# Substitutions in a minibinder against a NUDIX protein

The surface this 69-residue minibinder covers is a β-strand and the surrounding loops of its target, a NUDIX domain-containing protein from Bacillaceae.

Target sequence: MYVICVQNGKLIVINKNVGRYINRYDLPRVSLEDRESLAVALKREFLVETGFNVEIIKNIGITEFMLATDWRGLTDVHHVAVFYLVKQISGGLIVPEQFEGQDSLGAVWVSEKEISSGKASPLVLKAFEWIKTNGLGLEGNYYSKWKVVKSEKE

Starting binder: QRPYRDPRLLVLDGGLHIVFAEDLDGNPLPPVTLQMKNPPGDFTPAEEEEFFRRMDESLARLARERRRQ

The two are predicted to dock like this:
């Protein structure tokens, strides 16, 4: 589950240090805990990652990313991503606790012109597409231009 | 030698990872569901090893159980 939080044309993104993708911008991502609703999980994890208390405005919809691969016998990866729009109601940006296994360097506000090709995940590019057009395209070419999933590590 | 073929991954929201595969006769196996913190593009080395270990163990078990029936 992915979160779009926009103010004054700027988007909240996570600066990630993951493998060989140092300083890559990703959308804030939320995972469910057992018996947890999507709304509860979103508010809980977004607060932890950003320092923001938010109101969920709407479910924007879904898009997909597909890759044919040959990764240790795995032949296909299909990622269905769901997007929610939120509004900040209180709080302020925090520096997350740093520990072994922490992949987040913190949340930052970015404009579209501040992101460059290769430094933002396809999910961030989709978020800016929605901001500009109020639509999520289903074109697989976003996925092929920015590999979210690789057949092997380089 | 794997007792299954053509494993394919579906990643859904909430960290849900679903693996589809076939037995060696080409019949679908029951899907394997794994809960993972990250999608494959963001796997740490430890997460990658855990995913493939759990996938293989589960699919191999299901394929062997099919042959006993």

Binder L9 and V11 pair their backbones with target D76, H78 and V80, while a binder loop and helix gather around target W71, R72 and L74. None of these binders has been made or assayed; all structures and outcomes are computed. Each mutant is built from and compared with the current lead, initially the starting binder.

## L10F and P40Y

Is L10F with P40Y a predicted gain-of-binding mutant?

Result: No, it loses a great deal of predicted binding. In the current lead, strand residue L10 rests against target H78 and loop residue P40 against target W71. The larger rings may not fit, but the mutant cannot be placed reliably, so contacts offer no explanation.

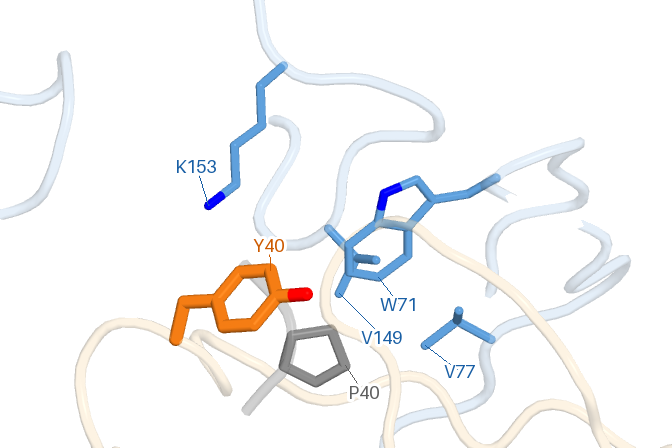
P40Y laid onto the earlier pose near target W71 and V77, with the old side chain gray, the new one orange and target residues blue. Here and below, any dashes link polar atoms that lie close in one sampled model; only those that persist from model to model count as bonds in the text.

## K37E

Where does K37E fall in the predictions: stronger binder, weaker binder or no change?

Result: No change. This loop residue keeps its backbone hydrogen bond to target R29 and adds one to S31, although its charge now lies near the like-charged target E45. Bonding through the backbone may explain why it tolerates charge reversal.

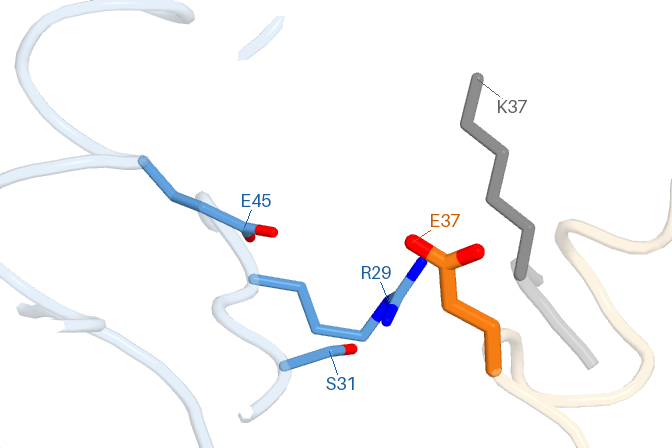
K37E beside target R29, S31 and E45.

## P7M and F43Y

Would P7M with F43Y make the binder better?

Result: Probably not; predicted binding looks unchanged. M7 retains proline's contacts with target G73, L74 and T75, and Y43 still lies against target W71. Both loop replacements seem to do the old jobs, though binder D6 loses its hydrogen bond to target T75.

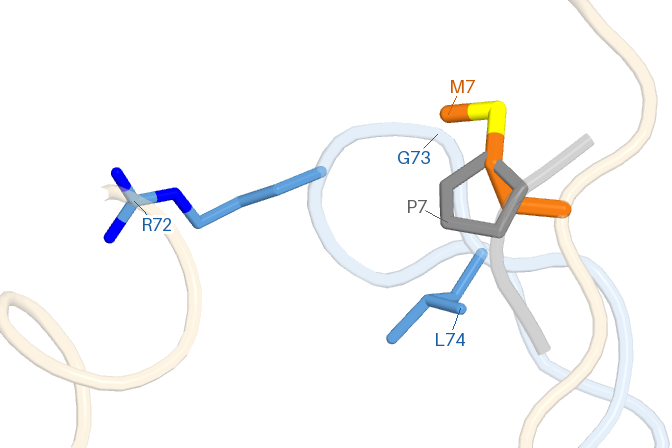
P7M with target R72, G73 and L74.

## F43I and E48H

Should F43I with E48H count as a predicted gain of binding?

Result: No, it is predicted to lose binding. I43 gives up phenylalanine's contact with target W71. On the helix, H48 still touches and hydrogen-bonds to W71 but lacks glutamate's salt bridge to target R72. Either loss could contribute.

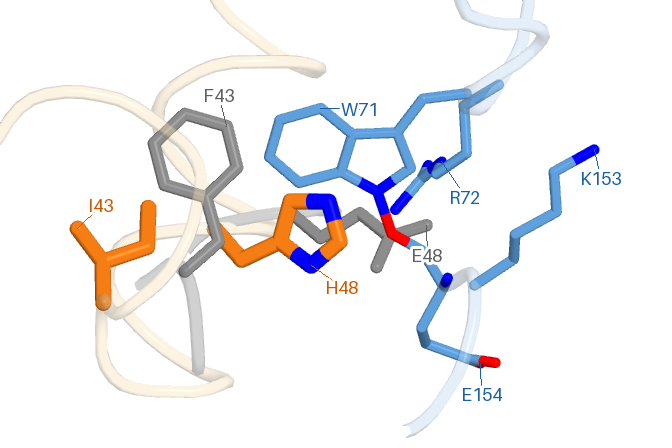
E48H and F43I near target W71 and R72.

## G15A and F52M

Which bin suits G15A with F52M: stronger, weaker or no change?

Result: No change in modelled binding. Position 15, on the binder's second strand, only grazes the target either way. Helix residue M52 keeps target R72 and L74 but leaves W71, which binder F51 now touches, perhaps compensating.

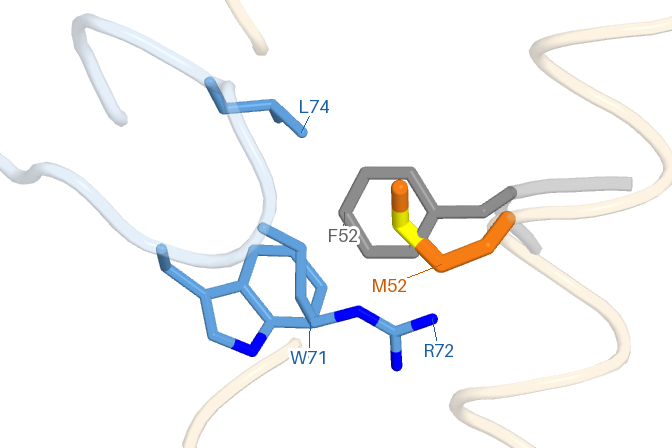
F52M among target W71, R72 and L74.

## P7D and P45A

Would P7D with P45A improve the binder?

Result: Probably not; predicted binding looks worse. D7 keeps its backbone bonds to target T75 but loses contact with G73, and binder D6 releases T75. Helix position 45 has no lasting contact in either form. Aspartate may sit poorly beside the nonpolar target L74, though P45A could act indirectly.

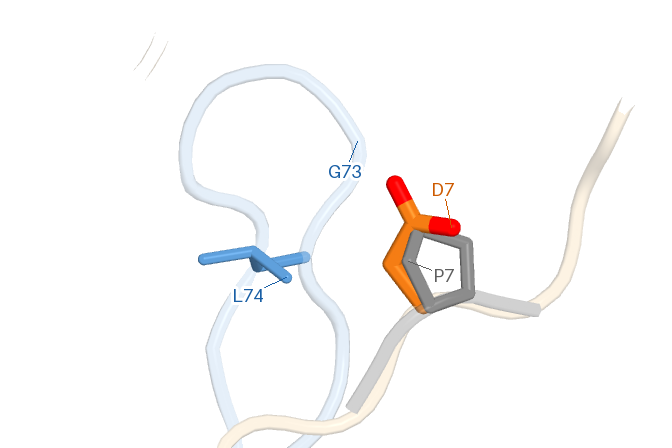
P7D next to target G73 and L74.

## D6V

Should D6V be considered a gain-of-binding mutant?

Result: No, computed binding falls. Valine cannot make aspartate's hydrogen bond to target T75. Neighbouring binder P7 also loses its packing against target G73 and L74, and binder R8 against target D76. Since the hydrogen bond disappears harmlessly in the P7M/F43Y mutant, this wider loop disturbance is the likelier cause.

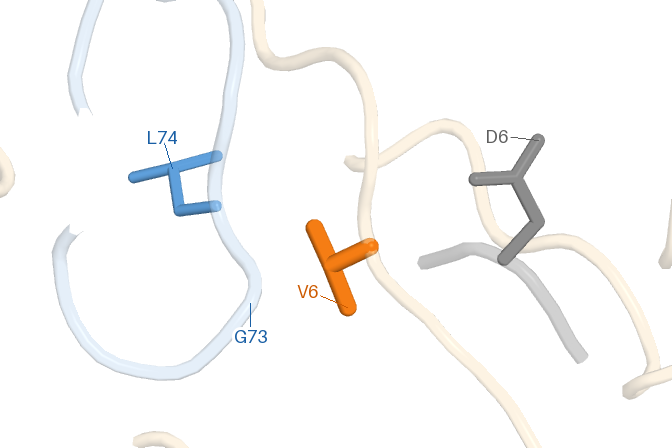
D6V near target G73 and L74, with the old binder laid onto the new pose.

## E48D

Does E48D sort as stronger, weaker or unchanged?

Result: Unchanged, by prediction. The shorter acid keeps the salt bridge to target R72 while losing its hydrogen bond and packing with target W71. Those two contacts therefore appear dispensable here.

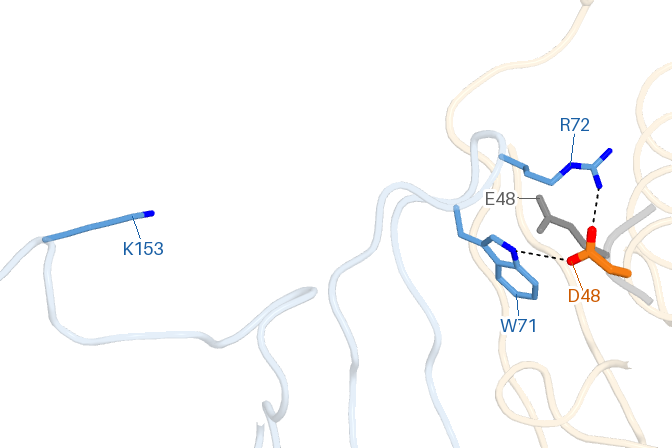
E48D with target W71, R72 and K153.

## N38K and G41N

Would N38K with G41N make a better binder?

Result: Probably, yes; predicted binding improves. K38 gives up a hydrogen bond to target R29, but N41, in the same loop, settles against target Y21, which glycine only skims. Binder D13 also gains a backbone bond to target V80. These additions may outweigh the loss, though neither substitution can be credited alone. Both enter the current lead.

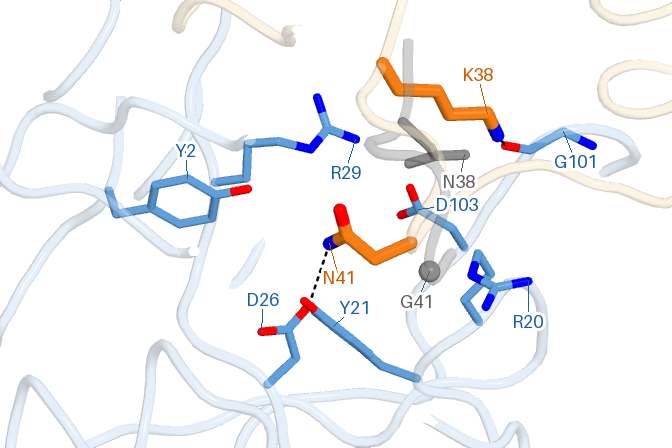
G41N and N38K amid target Y21, R29, G101 and D103.

## D6N and E49R

Is D6N with E49R expected to gain binding?

Result: Yes, it gains predicted binding. N6 loses the hydrogen bond to target T75, and helix residue R49 loses the salt bridge to target R72, so local contacts do not explain the gain. It may arise elsewhere: binder R2 bonds to the backbone of target R72, and binder K38 forms a salt bridge with target D103. Both substitutions carry forward.

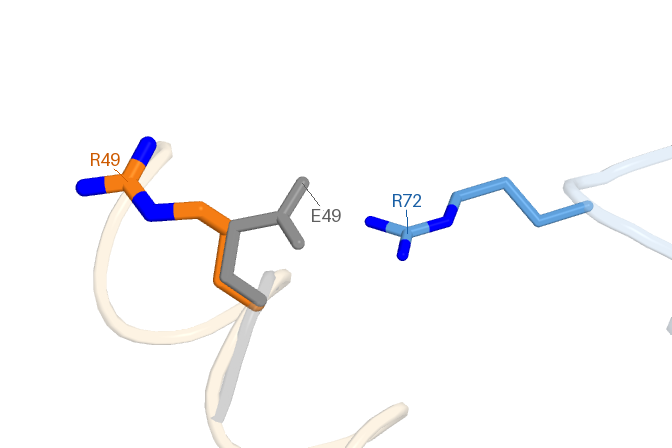
E49R beside target R72.

## P7D and E48W

Where does P7D with E48W belong: stronger, weaker or no change?

Result: Much weaker in predicted binding. D7 loses its backbone bonds to target T75, while W48 lies against target W71 and L74 without glutamate's hydrogen bond. The binder shifts, and its P40 and N41 lose their packing with target W71 and Y21. P7D now appears in two weakened mutants, which casts suspicion on it without isolating it.

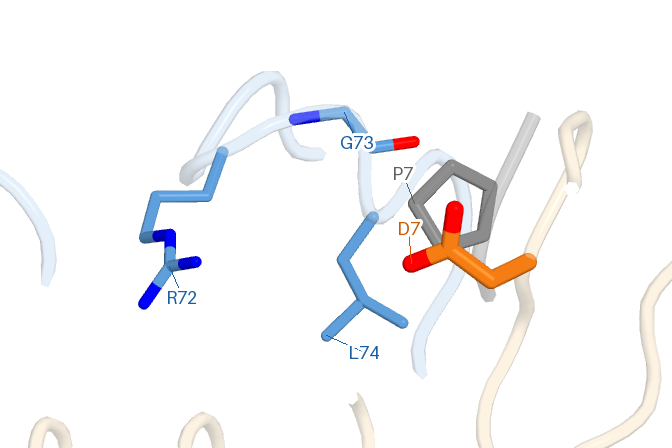
P7D near target R72, G73 and L74.

## V11Y

Would V11Y make the binder better?

Result: Probably, yes; modelled binding strengthens. Y11 preserves the strand pairing with target H78 and V80 and still contacts H79. Binder D13 gains packing with target Y2 and hydrogen bonds to H79 and the V80 backbone, although binder K38, N41 and F43 each lose a polar contact. The ring may seat this end of the strand better. V11Y joins the current lead.

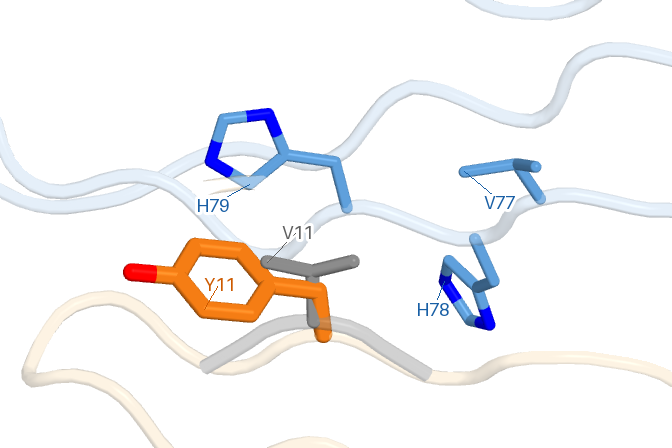
V11Y alongside target V77, H78 and H79.

## P39W and N41Y

Does P39W with N41Y qualify as a gain-of-binding mutant?

Result: No, predicted binding drops sharply. W39 trades target R29 for Y21, L67 and H79. Y41 keeps its backbone bond to target R20 and spreads over target residues including Y21, L67 and W71. The added contacts do not explain the drop; two bulky rings and the loss of a proline may strain the loop.

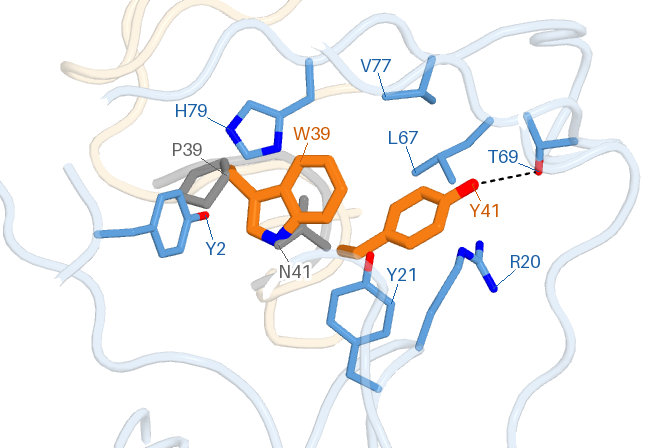
N41Y and P39W among target R20, Y21, L67 and H79.

## L10M and D13L

Is L10M with D13L predicted to be stronger, weaker or unchanged?

Result: Weaker, by prediction. M10 contacts target H78 as leucine does. L13, just past the strand, loses aspartate's hydrogen bonds to target H79 and to the backbone of M1, V80 and V82. A nonpolar side chain cannot sustain that network, making D13L the likelier cause, though it is not tried alone.

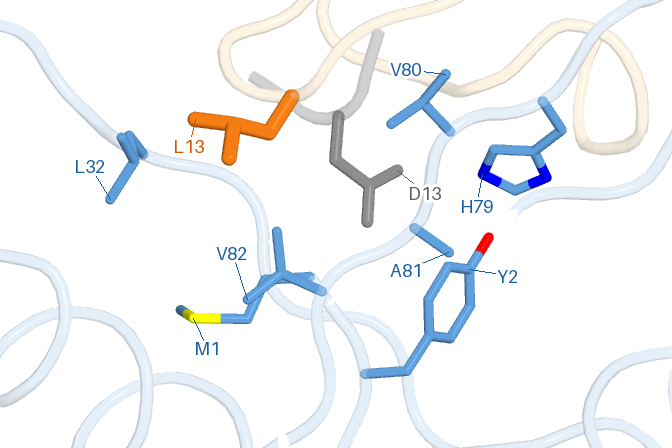
D13L with target M1, H79, V80 and V82.

## N41D

Would N41D improve the binder?

Result: Probably not; computed binding looks worse. D41 forms a salt bridge with target R24 and touches V148, but abandons target Y21 and the backbone bond to R20. Binder K38 also loses its bond to target G101. The charge seems to draw the loop into a less favorable arrangement.

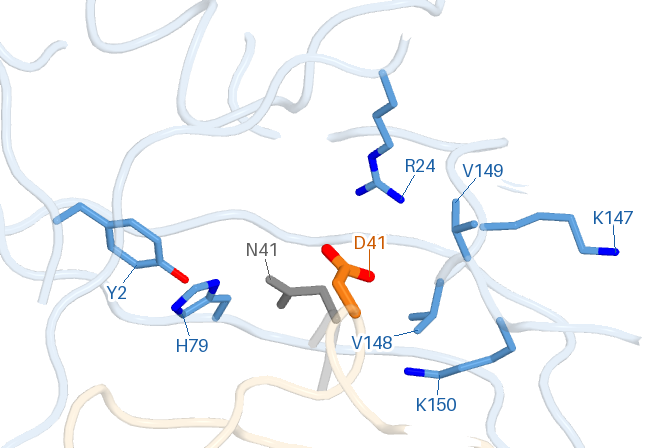
N41D near target R24 and V148.

## M55Y

Should M55Y be considered a gain-of-binding mutant?

Result: No, it is expected to lose binding. Helix residue M55 only brushes target L74, and tyrosine finds no consistent partner. Binder K38 loses its bond to target G101 while other contacts appear, hinting at an indirect effect, but the cause is unclear.

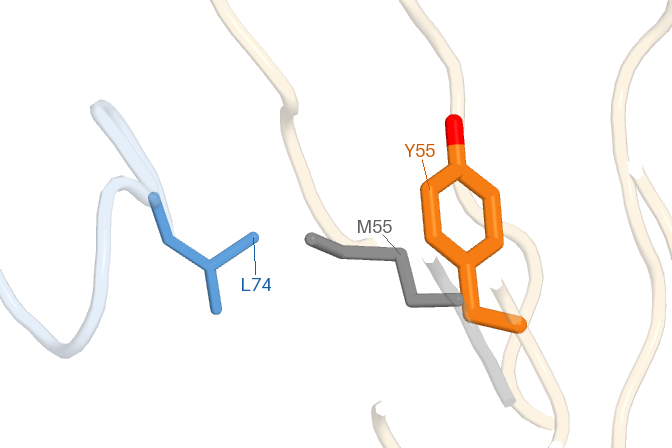
M55Y with target L74.

## What the target wants from a binder

The best design carries D6N, V11Y, N38K, G41N and E49R. Its interface is modelled with confidence, and its predicted binding is far better than the starting binder's.

Final binder: QRPYRNPRLLYLDGGLHIVFAEDLDGNPLPPVTLQMKKPPNDFTPAEEREFFRRMDESLARLARERRRQ

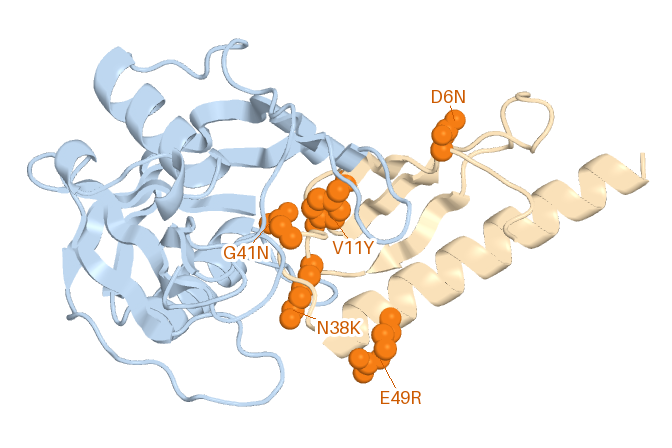
The final complex, with the target pale blue, the binder pale orange and side chains that differ from the start as orange spheres.

The predictions favor a binder strand, positions 9 to 12, paired along target D76 to V80, with tyrosine at 11 against target H79 and a hydrogen-bonding aspartate at 13. Around target W71 and L74 they favor nonpolar packing: proline or methionine at binder position 7, proline at 40, an aromatic ring at 43, and phenylalanine or methionine at 52. Either acid at binder 48 can pair with target R72. Asparagine at 41 suits target R20 and Y21, while binder N6, K38 and R49 are supported only as members of paired substitutions.

The predictions disfavor valine at binder position 6, aspartate at 41 and tyrosine at 55. Less directly, they argue against aspartate at 7, leucine at 13 and bulky rings at 39 to 41, even where those rings add contacts.